The target was chorismate mutase from Chloroflexota.

Target sequence: MLMAVRGVRGATTVRANDGKAIFDATAELLRILTELNGLRADDIGYVWFTVTPDLDAAFPADAARVGLGWTDVPLICGREIPVPGALDMCVRVLIAWNTSKTQKEIRHAFLRGAKALRPAWAVDLPNDGRKGER

Starting antibody Fv, with heavy (HC) and light (LC) chains each numbered sequentially: VH: QVQLVQSGAEVKKPGASVKVSCKAFGYDFLYQRVHWVRQAPGQGLEWVGWINPVNGKTRYAQKFQGRVTMTRDTSISTAYMELSRLRSDDTAVYYCARFLYYEGIALNSWGQGTMVTVSS VL: DIQMTQSPSSVSASVGDRVTIACQASQYVDSWVNWYQQRPGKAPQLLIYKASNLQSGVPSRFSGSGSGTDFTLTINSLQPEDFATYYCQQFKTDAWTFGGGTKLEIK

Co-folded model of the target and the binder:
């Protein structure tokens, strides 16, 4: 089967500029993307993260390396372009995935407040809209 | 369907305070700033400030510094604007609004407005 | 603060006319300008975002242009429902400022 590099996108929002909050939100996002697509670390070429300027308490890449055990996956973190009117408290991810799937078969995941960015790629979580932990 | 629903009209005397509420429906209230904009009768739109619901951070127009306080209750998806030491020229309709821009898409919603009348 | 100067303050026109409303920023704002329509007794509604993009559901007779400091809202072939007040607004900063408004009245 011919393998190709496909892009996998995700985004989520973080409740606080806090190291644990950034780590937990990013790990949640990566686990959902893993389950939706069947990702294996050995098939990932690299992962690119961005954070909005209001998030600087941790590297979201730590969630991949420490949280998911992706110790051999190249990871990079950057600051998102501060375009006027953009969403706050947002972590974004782009994964380069080696797969026999077509780009249309790739399952992207936009969570929490990031659902507003791409409604067609929105994934609802059990506690969305609930008090305190949204 | 996204909706911002505001509290009802208020009549106040000079020197009093007013607190207007804005309840959000149909989107994730926590992660989109709520702006407050007022409009005196027959006049244009005037920005008052914003609150970021996730962390409670605010920014106020210089004209309102020291008289306005914006708060929120994330458990009921509600933003508040309180204006103190009211005077007759604070008579206006007060709107809450949200605006999000991302990659060629804009999301905008306004509350129905809350009339605040300040008279002796 | 970025000041938005809007002209004219009012205009009288007939159904079918073409109307142009101007807005000038006191500083360079790139294309970070919105246009709103406000009907009497109603909240403003977004018409044009980022200078030239039509909001979903807005008729194609509306158009916006400009960048930098000079911006224009054009309404081709006015309809009865277009008689309202129009506002420009910059969002280059998160401290919004609005133009003074242009009241469009039926002749």
């Amino acid at each position: 089967m011919l393998m190709a590099v496909r892009g996998v996108r995700g985004a989520t929002t973080v409740r606080a500029n806090d190291g644990k909050a950034i780590f937990d939100a990013t790990a949640e996002l990566l686990r959902i993307l893993t389950e939706l697509n069947g990702l294996r670390a050995d098939d990932i070429g690299y992962v690119w993260f961005t954070v909005t300027p209001d998030l600087d308490a941790a590297f979201p890449a730590d969630a991949a390396r420490v949280g998911l055990g992706w110790t051999d996956v190249p990871l990079i973190c950057g600051r998102e372009i501060p375009v006027p009117g953009a969403l706050d408290m947002c972590v974004r991810v782009l994964i380069a995935w080696n797969t026999s799937k077509t780009q249309k078969e790739i399952r992207h995941a936009f969570l929490r407040g990031a659902k507003a960015l791409r409604p067609a790629w929105a994934v609802d979580l059990p506690n969305d809209g609930r008090k305190g932990e949204r | 369907q996204v909706q911002l629903v505001q509290s009802g009209a208020e009549v106040k005397k000079p020197g009093a305070s007013v607190k207007v509420s804005c309840k959000a429906f149909g989107y994730d209230f926590l992660y989109q700033r709520v702006h407050w904009v007022r409009q005196a009768p027959g006049q244009g739109l005037e920005w008052v400030g914003w609150i970021n619901p996730v962390n409670g951070k605010t920014r106020y127009a210089q004209k309102f510094q020291g008289r306005v306080t914006m708060t929120r209750d994330t458990s009921i998806s509600t933003a508040y604007m309180e204006l103190s030491r009211l005077r007759s020229d604070d008579t206006a309709v007060y709107y809450c609004a949200r605006f999000l821009y991302y990659e060629g898409i804009a999301l905008n919603s306004w509350g129905q407005g809350t009339m605040v009348t300040v008279s002796s | 603060d970025i000041q938005m100067t809007q002209s004219p303050s009012s205009v009288s026109a007939s159904v079918g006319d073409r109307v142009t409303i101007a807005c000038q920023a006191s500083q360079y704002v790139d294309s970070w300008v919105n246009w709103y329509q406000q009907r009497p007794g109603k909240a403003p509604q977004l018409l044009i975002y980022k200078a030239s993009n039509l909001q979903s559901g807005v008729p194609s007779r509306f158009s916006g242009s400009g960048s930098g400091t000079d911006f224009t809202l054009t309404i081709n072939s006015l309809q009865p429902e277009d008689f309202a007040t129009y506002y420009c607004q910059q969002f280059k900063t998160d401290a919004w400022t609005f133009g003074g408004g242009t009241k469009l009245e039926i002749k």

Every structure and binding change below was predicted by computation, not measured.

## Variant 1: LC Phe91→His

In the starting design, LC Phe91 rested against the target's Pro84. The His variant was predicted to bind about as well as that design, which remained the running best. Histidine kept the contact, suggesting that either flat ring could sit against the proline.

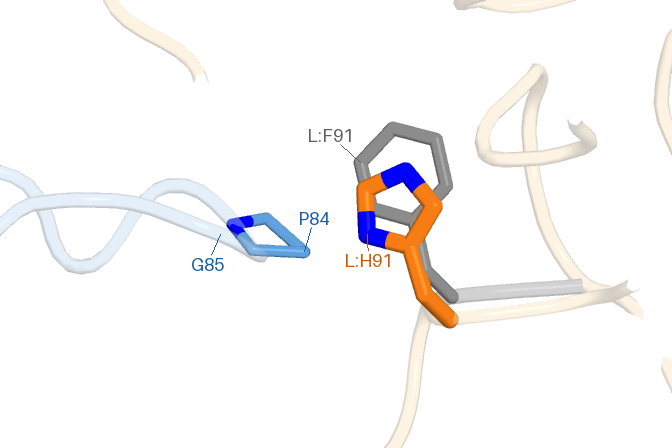
LC Phe91→His, with the old side chain in gray, the new one in orange, and target Pro84 and Gly85 in blue. Dashes in these pictures mark polar contacts in a single prediction; the text counts only contacts that most of the models share.

## Variant 2: HC Tyr31→Leu

HC Tyr31 lay against target Thr13, Val14, Arg15 and Gly113. Leucine was predicted to make the antibody a far looser binder than the running best. No reliable bound structure emerged, but a shorter, branched side chain may have been unable to cover the same surface as the ring.

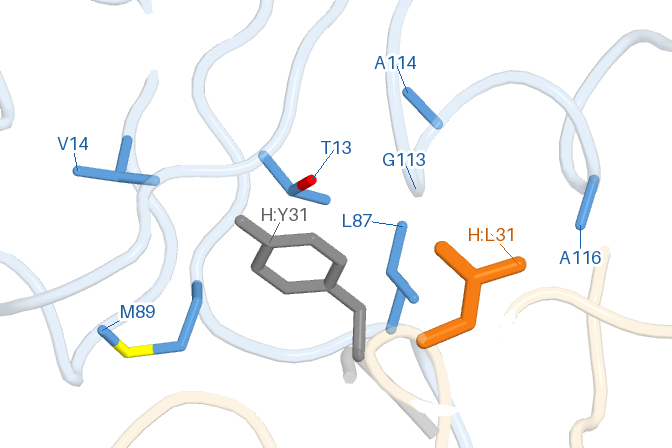
HC Tyr31→Leu near target Thr13, Val14 and Gly113.

## Variant 3: HC Leu100→Gln

HC Leu100 touched target Ala86 and Leu87. Glutamine yielded a binder expected to grip much less firmly than the running best. It still reached Leu87 but lost Ala86, and HC Asp28 lost its hydrogen bond to the target's Gly113 backbone. A polar amide probably suited this greasy patch poorly.

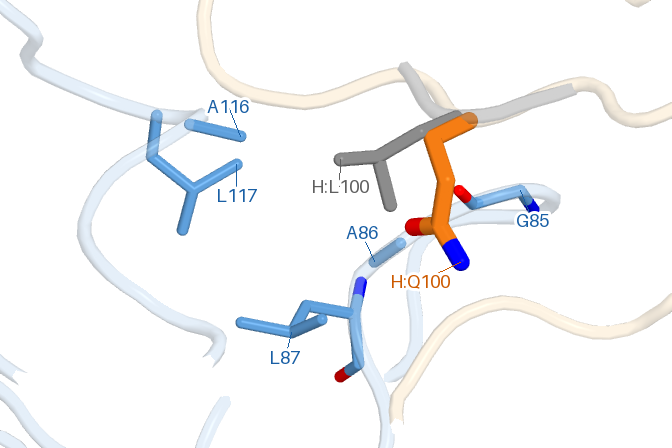
HC Leu100→Gln beside target Ala86, Leu87 and Leu117.

## Variant 4: HC Val34→Ile, HC Val54→Ala, LC Phe91→Asn

HC Val34 had no lasting contact with the target, while HC Val54 met target Arg15 and LC Phe91 met target Pro84. Applied to the running best, these mutations strongly disfavored predicted binding. The model could not place the antibody with confidence, so no single mutation could be blamed.

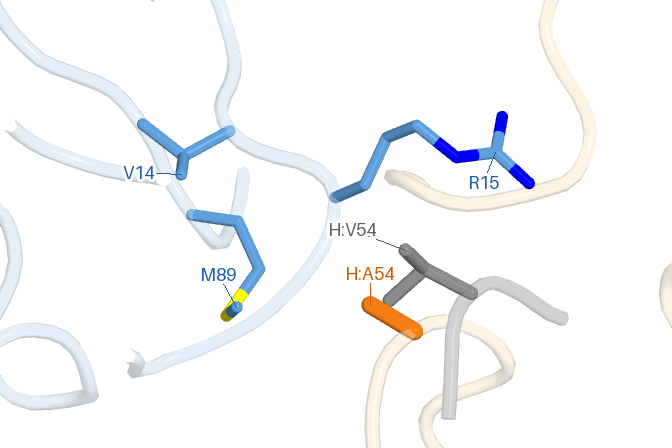
HC Val54→Ala near target Val14, Arg15 and Met89.

## Variant 5: HC Asp28→Gln, HC Tyr31→Phe, HC Leu100→Asn

HC Asp28 hydrogen-bonded to the target's Gly113 backbone, next to the surface covered by HC Tyr31, and HC Leu100 touched target Ala86 and Leu87. In the model, the combination appeared to leave the antibody far worse at binding than the running best. Its contacts were uncertain. Another amide at HC 100 was a plausible liability, though the other changes may also have hurt.

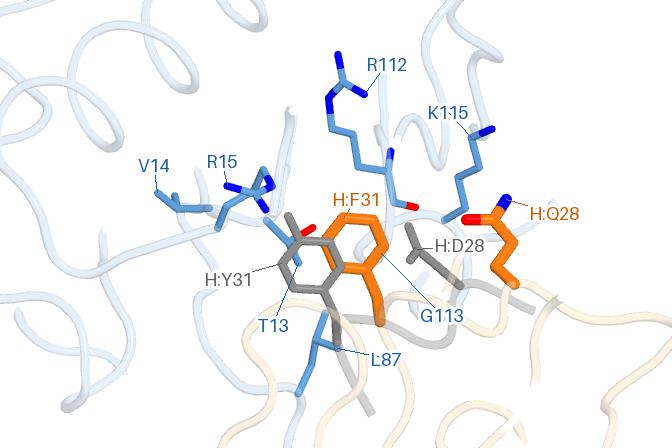
HC Tyr31→Phe and HC Asp28→Gln with target Thr13, Arg15 and Gly113.

## Variant 6: HC Leu100→Arg

This mutation put a long, charged side chain where leucine had met target Ala86 and Leu87. Against the running best, it was predicted to be sharply affinity-reducing. There was no dependable structure to inspect, but the result fit a preference for nonpolar contact here.

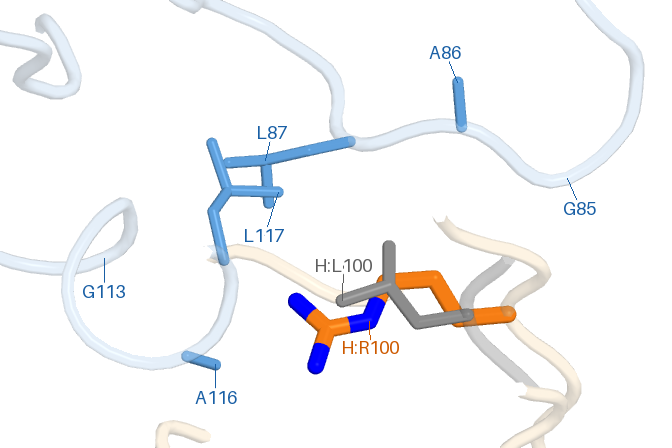
HC Leu100→Arg near target Ala86, Leu87 and Leu117.

## Variant 7: HC Tyr31→Val, HC Val54→Trp, LC Phe91→Thr

HC Tyr31 and HC Val54 both leaned on target Arg15, and LC Phe91 on target Pro84. This variant was expected to bind far less avidly than the running best. Its position on the target was unclear. Losing the original rings, adding a bulky tryptophan, or both could have been responsible.

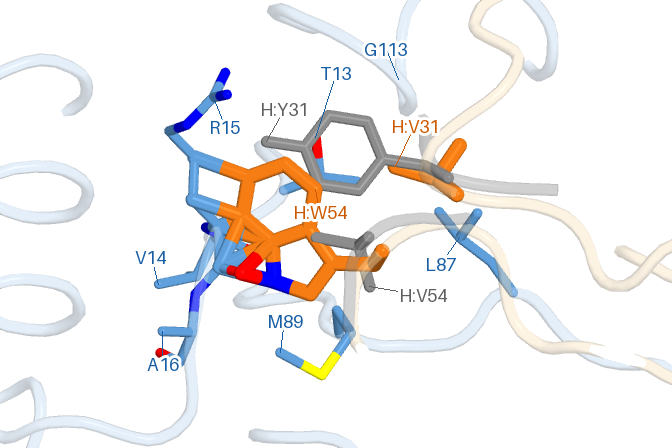
HC Tyr31→Val and HC Val54→Trp with target Thr13, Arg15 and Met89.

## Variant 8: HC Asn52→Lys

HC Asn52 made a hydrogen bond to target Asp88. Lysine was predicted to make the antibody a tighter binder, and this variant became the running best.

HC Lys52 formed a salt bridge with target Asp54 while lying against Asp88. HC Arg33, already paired with Asp88, now packed against it too. Lysine's reach and positive charge probably suited these neighboring acids better than a short, neutral amide did.

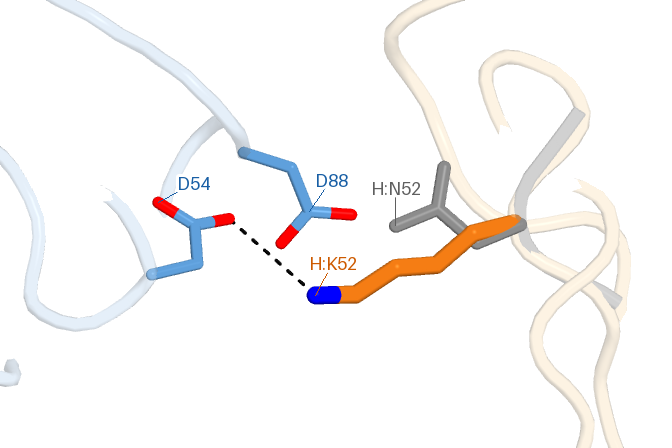
HC Asn52→Lys with target Asp54 and Asp88.

## Variant 9: HC Leu107→Lys

HC Leu107 only grazed target Ala116. Lysine yielded a binder computed to grip more firmly than the running best, and it was carried forward alongside HC Lys52.

The new amine hydrogen-bonded to the Ala116 backbone, which leucine's side chain could not do. Elsewhere, HC Tyr31 gained contact with target Leu87 and a backbone-to-backbone hydrogen bond with target Asp88, while HC Leu100 traded target Ala86 for Leu117. The benefit may have come from both the new bond and this wider resettling.

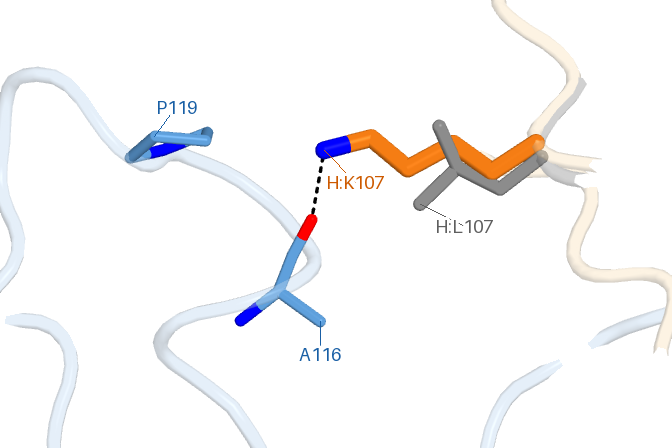
HC Leu107→Lys beside target Ala116 and Pro119.

## Variant 10: HC Tyr31→Arg, HC Tyr102→Trp, LC Phe91→Val

By now, HC Tyr31's footprint included target Leu87 and Met89. HC Tyr102 hydrogen-bonded to target Arg9 and Arg92 and touched Leu117 and Arg118, while LC Phe91 still met target Pro84. Applied to the running best, the mutations heavily disfavored modelled binding. No trustworthy complex resulted, and with three aromatic residues changed together, the cause stayed open.

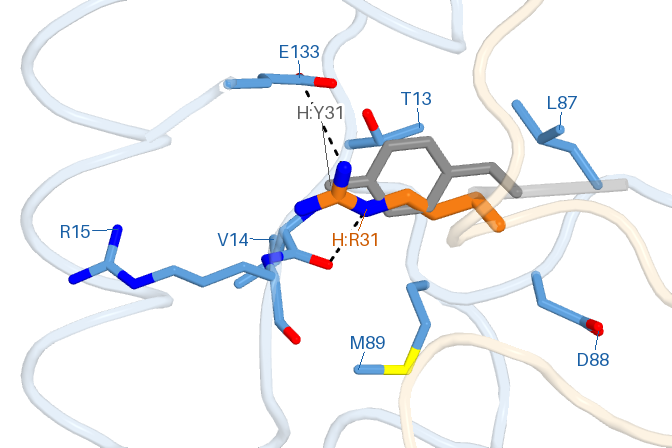
HC Tyr31→Arg near target Arg15, Leu87, Asp88 and Met89.

## Variant 11: HC Tyr31→Gly

Glycine removed the side chain that spanned target Thr13, Val14, Arg15, Leu87, Met89 and Gly113. In the model, this appeared to leave the antibody worse at binding than the running best.

HC Gly31 merely brushed target Leu87 and Asp88, although HC Val54 picked up target Met89. Lost ring packing was the likely cost. The drop was milder than leucine's on the starting design, a difference the contacts did not explain.

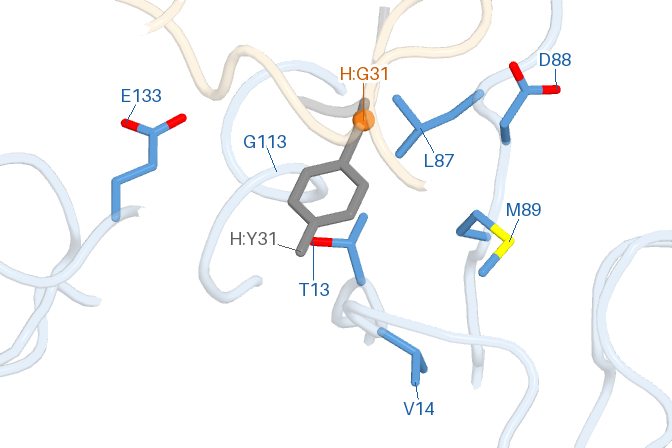
HC Tyr31→Gly with target Thr13, Leu87, Asp88 and Met89.

## Variant 12: HC Tyr31→Asn, HC Leu100→Ser, HC Lys107→Val

HC Tyr31 covered its broad patch, HC Leu100 sat against target Leu87 and Leu117, and HC Lys107 bonded to the target's Ala116 backbone. The prediction for this set was strongly affinity-reducing relative to the running best.

HC Asn31 hydrogen-bonded to target Thr13 and the Val14 backbone, but HC Ser100 and HC Val107 made only glancing contact. The new bonds, and some fresh packing elsewhere, apparently could not repay the combined losses.

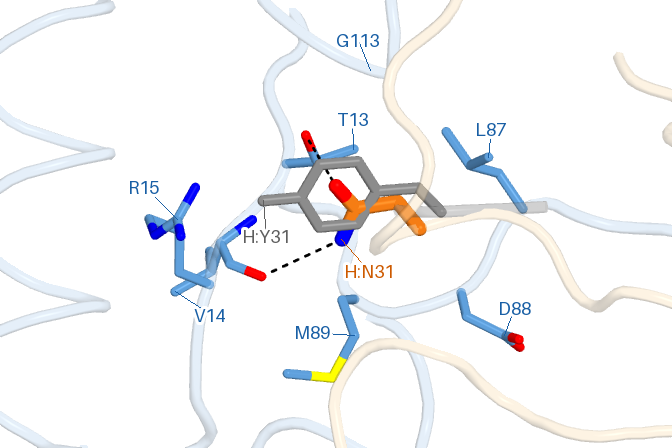
HC Tyr31→Asn beside target Thr13, Val14 and Arg15.

## Variant 13: HC Val54→Gln, HC Tyr102→Asp, LC Phe91→His

HC Val54 touched target Arg15, HC Tyr102 hydrogen-bonded to target Arg9 and Arg92, and LC Phe91 rested on target Pro84. This variant was predicted to bind more avidly than the running best, and all three mutations were kept.

HC Gln54 added a hydrogen bond to the Arg15 backbone and contact with target Met89. HC Asp102 formed a salt bridge with Arg92 and stayed against target Leu117, while LC His91 held on to Pro84. HC Glu103 gained packing against target Arg118, though HC Asp28 lost its bond to target Gly113. An acid among arginines made chemical sense, but its contribution was not isolated.

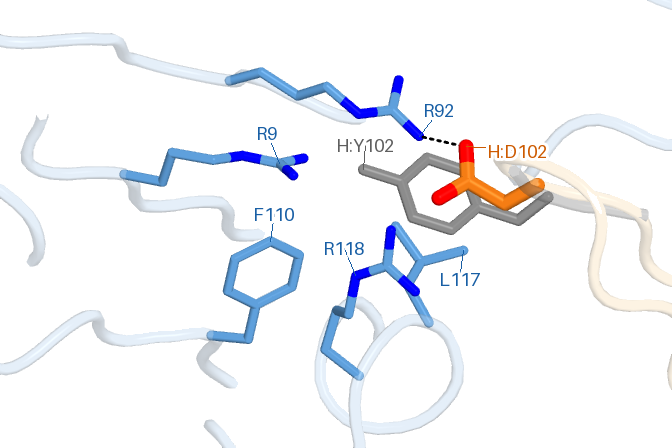
HC Tyr102→Asp with target Arg9, Arg92, Leu117 and Arg118.

## Variant 14: HC Gln54→Ala

HC Gln54 touched target Arg15 and Met89 and bonded to the Arg15 backbone. Alanine was predicted to make the binder neither tighter nor looser, so the running best kept glutamine.

HC Ala54 retained only Met89, while HC Asp28 regained its bond to target Gly113 and HC Lys52 packed against target Asp54. Either glutamine's hydrogen bond mattered little or these shifts made up for it.

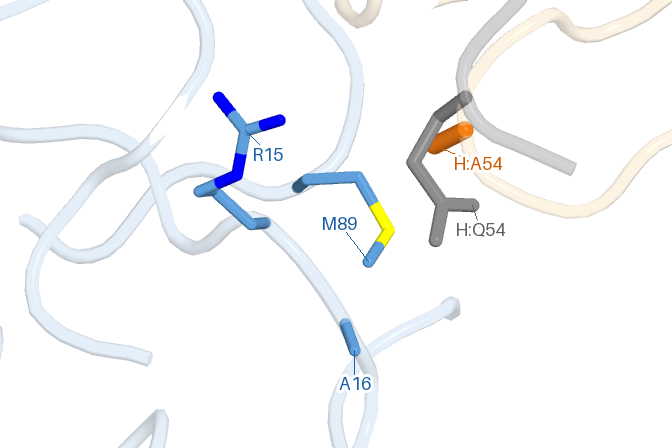
HC Gln54→Ala near target Arg15, Ala16 and Met89.

## The overall best design

Variant 13 finished on top, with far better predicted binding than the start and a confidently modelled interface. It carried HC Asn52→Lys, HC Val54→Gln, HC Tyr102→Asp, HC Leu107→Lys and LC Phe91→His.

Final sequence: VH: QVQLVQSGAEVKKPGASVKVSCKAFGYDFLYQRVHWVRQAPGQGLEWVGWIKPQNGKTRYAQKFQGRVTMTRDTSISTAYMELSRLRSDDTAVYYCARFLYDEGIAKNSWGQGTMVTVSS VL: DIQMTQSPSSVSASVGDRVTIACQASQYVDSWVNWYQQRPGKAPQLLIYKASNLQSGVPSRFSGSGSGTDFTLTINSLQPEDFATYYCQQHKTDAWTFGGGTKLEIK

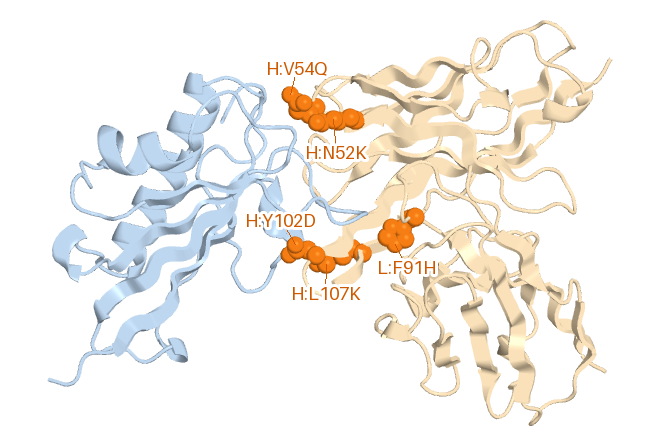
The final complex, with the target in pale blue, the binder in pale orange and the mutated side chains as orange spheres.

## What this target wants

The predictions favored keeping HC Tyr31 across the target's Thr13–Arg15 and Leu87–Met89 stretches, and nonpolar HC Leu100 against target Leu87 and Leu117. Every variant that changed either fared worse.

Around those anchors, they favored complementary charges and backbone hydrogen bonds. HC Lys52 and HC Arg33 met target Asp54 and Asp88, and HC Lys107 reached the target's Ala116 backbone. The best design also paired HC Asp102 with target Arg92 and HC Glu103 with target Arg9 and Arg118, though neither acid was tested alone.

HC 54 accepted glutamine or alanine, and LC 91 accepted phenylalanine or histidine. The changes the predictions most clearly argued against were removing the ring at HC 31 and putting a polar or charged side chain at HC 100.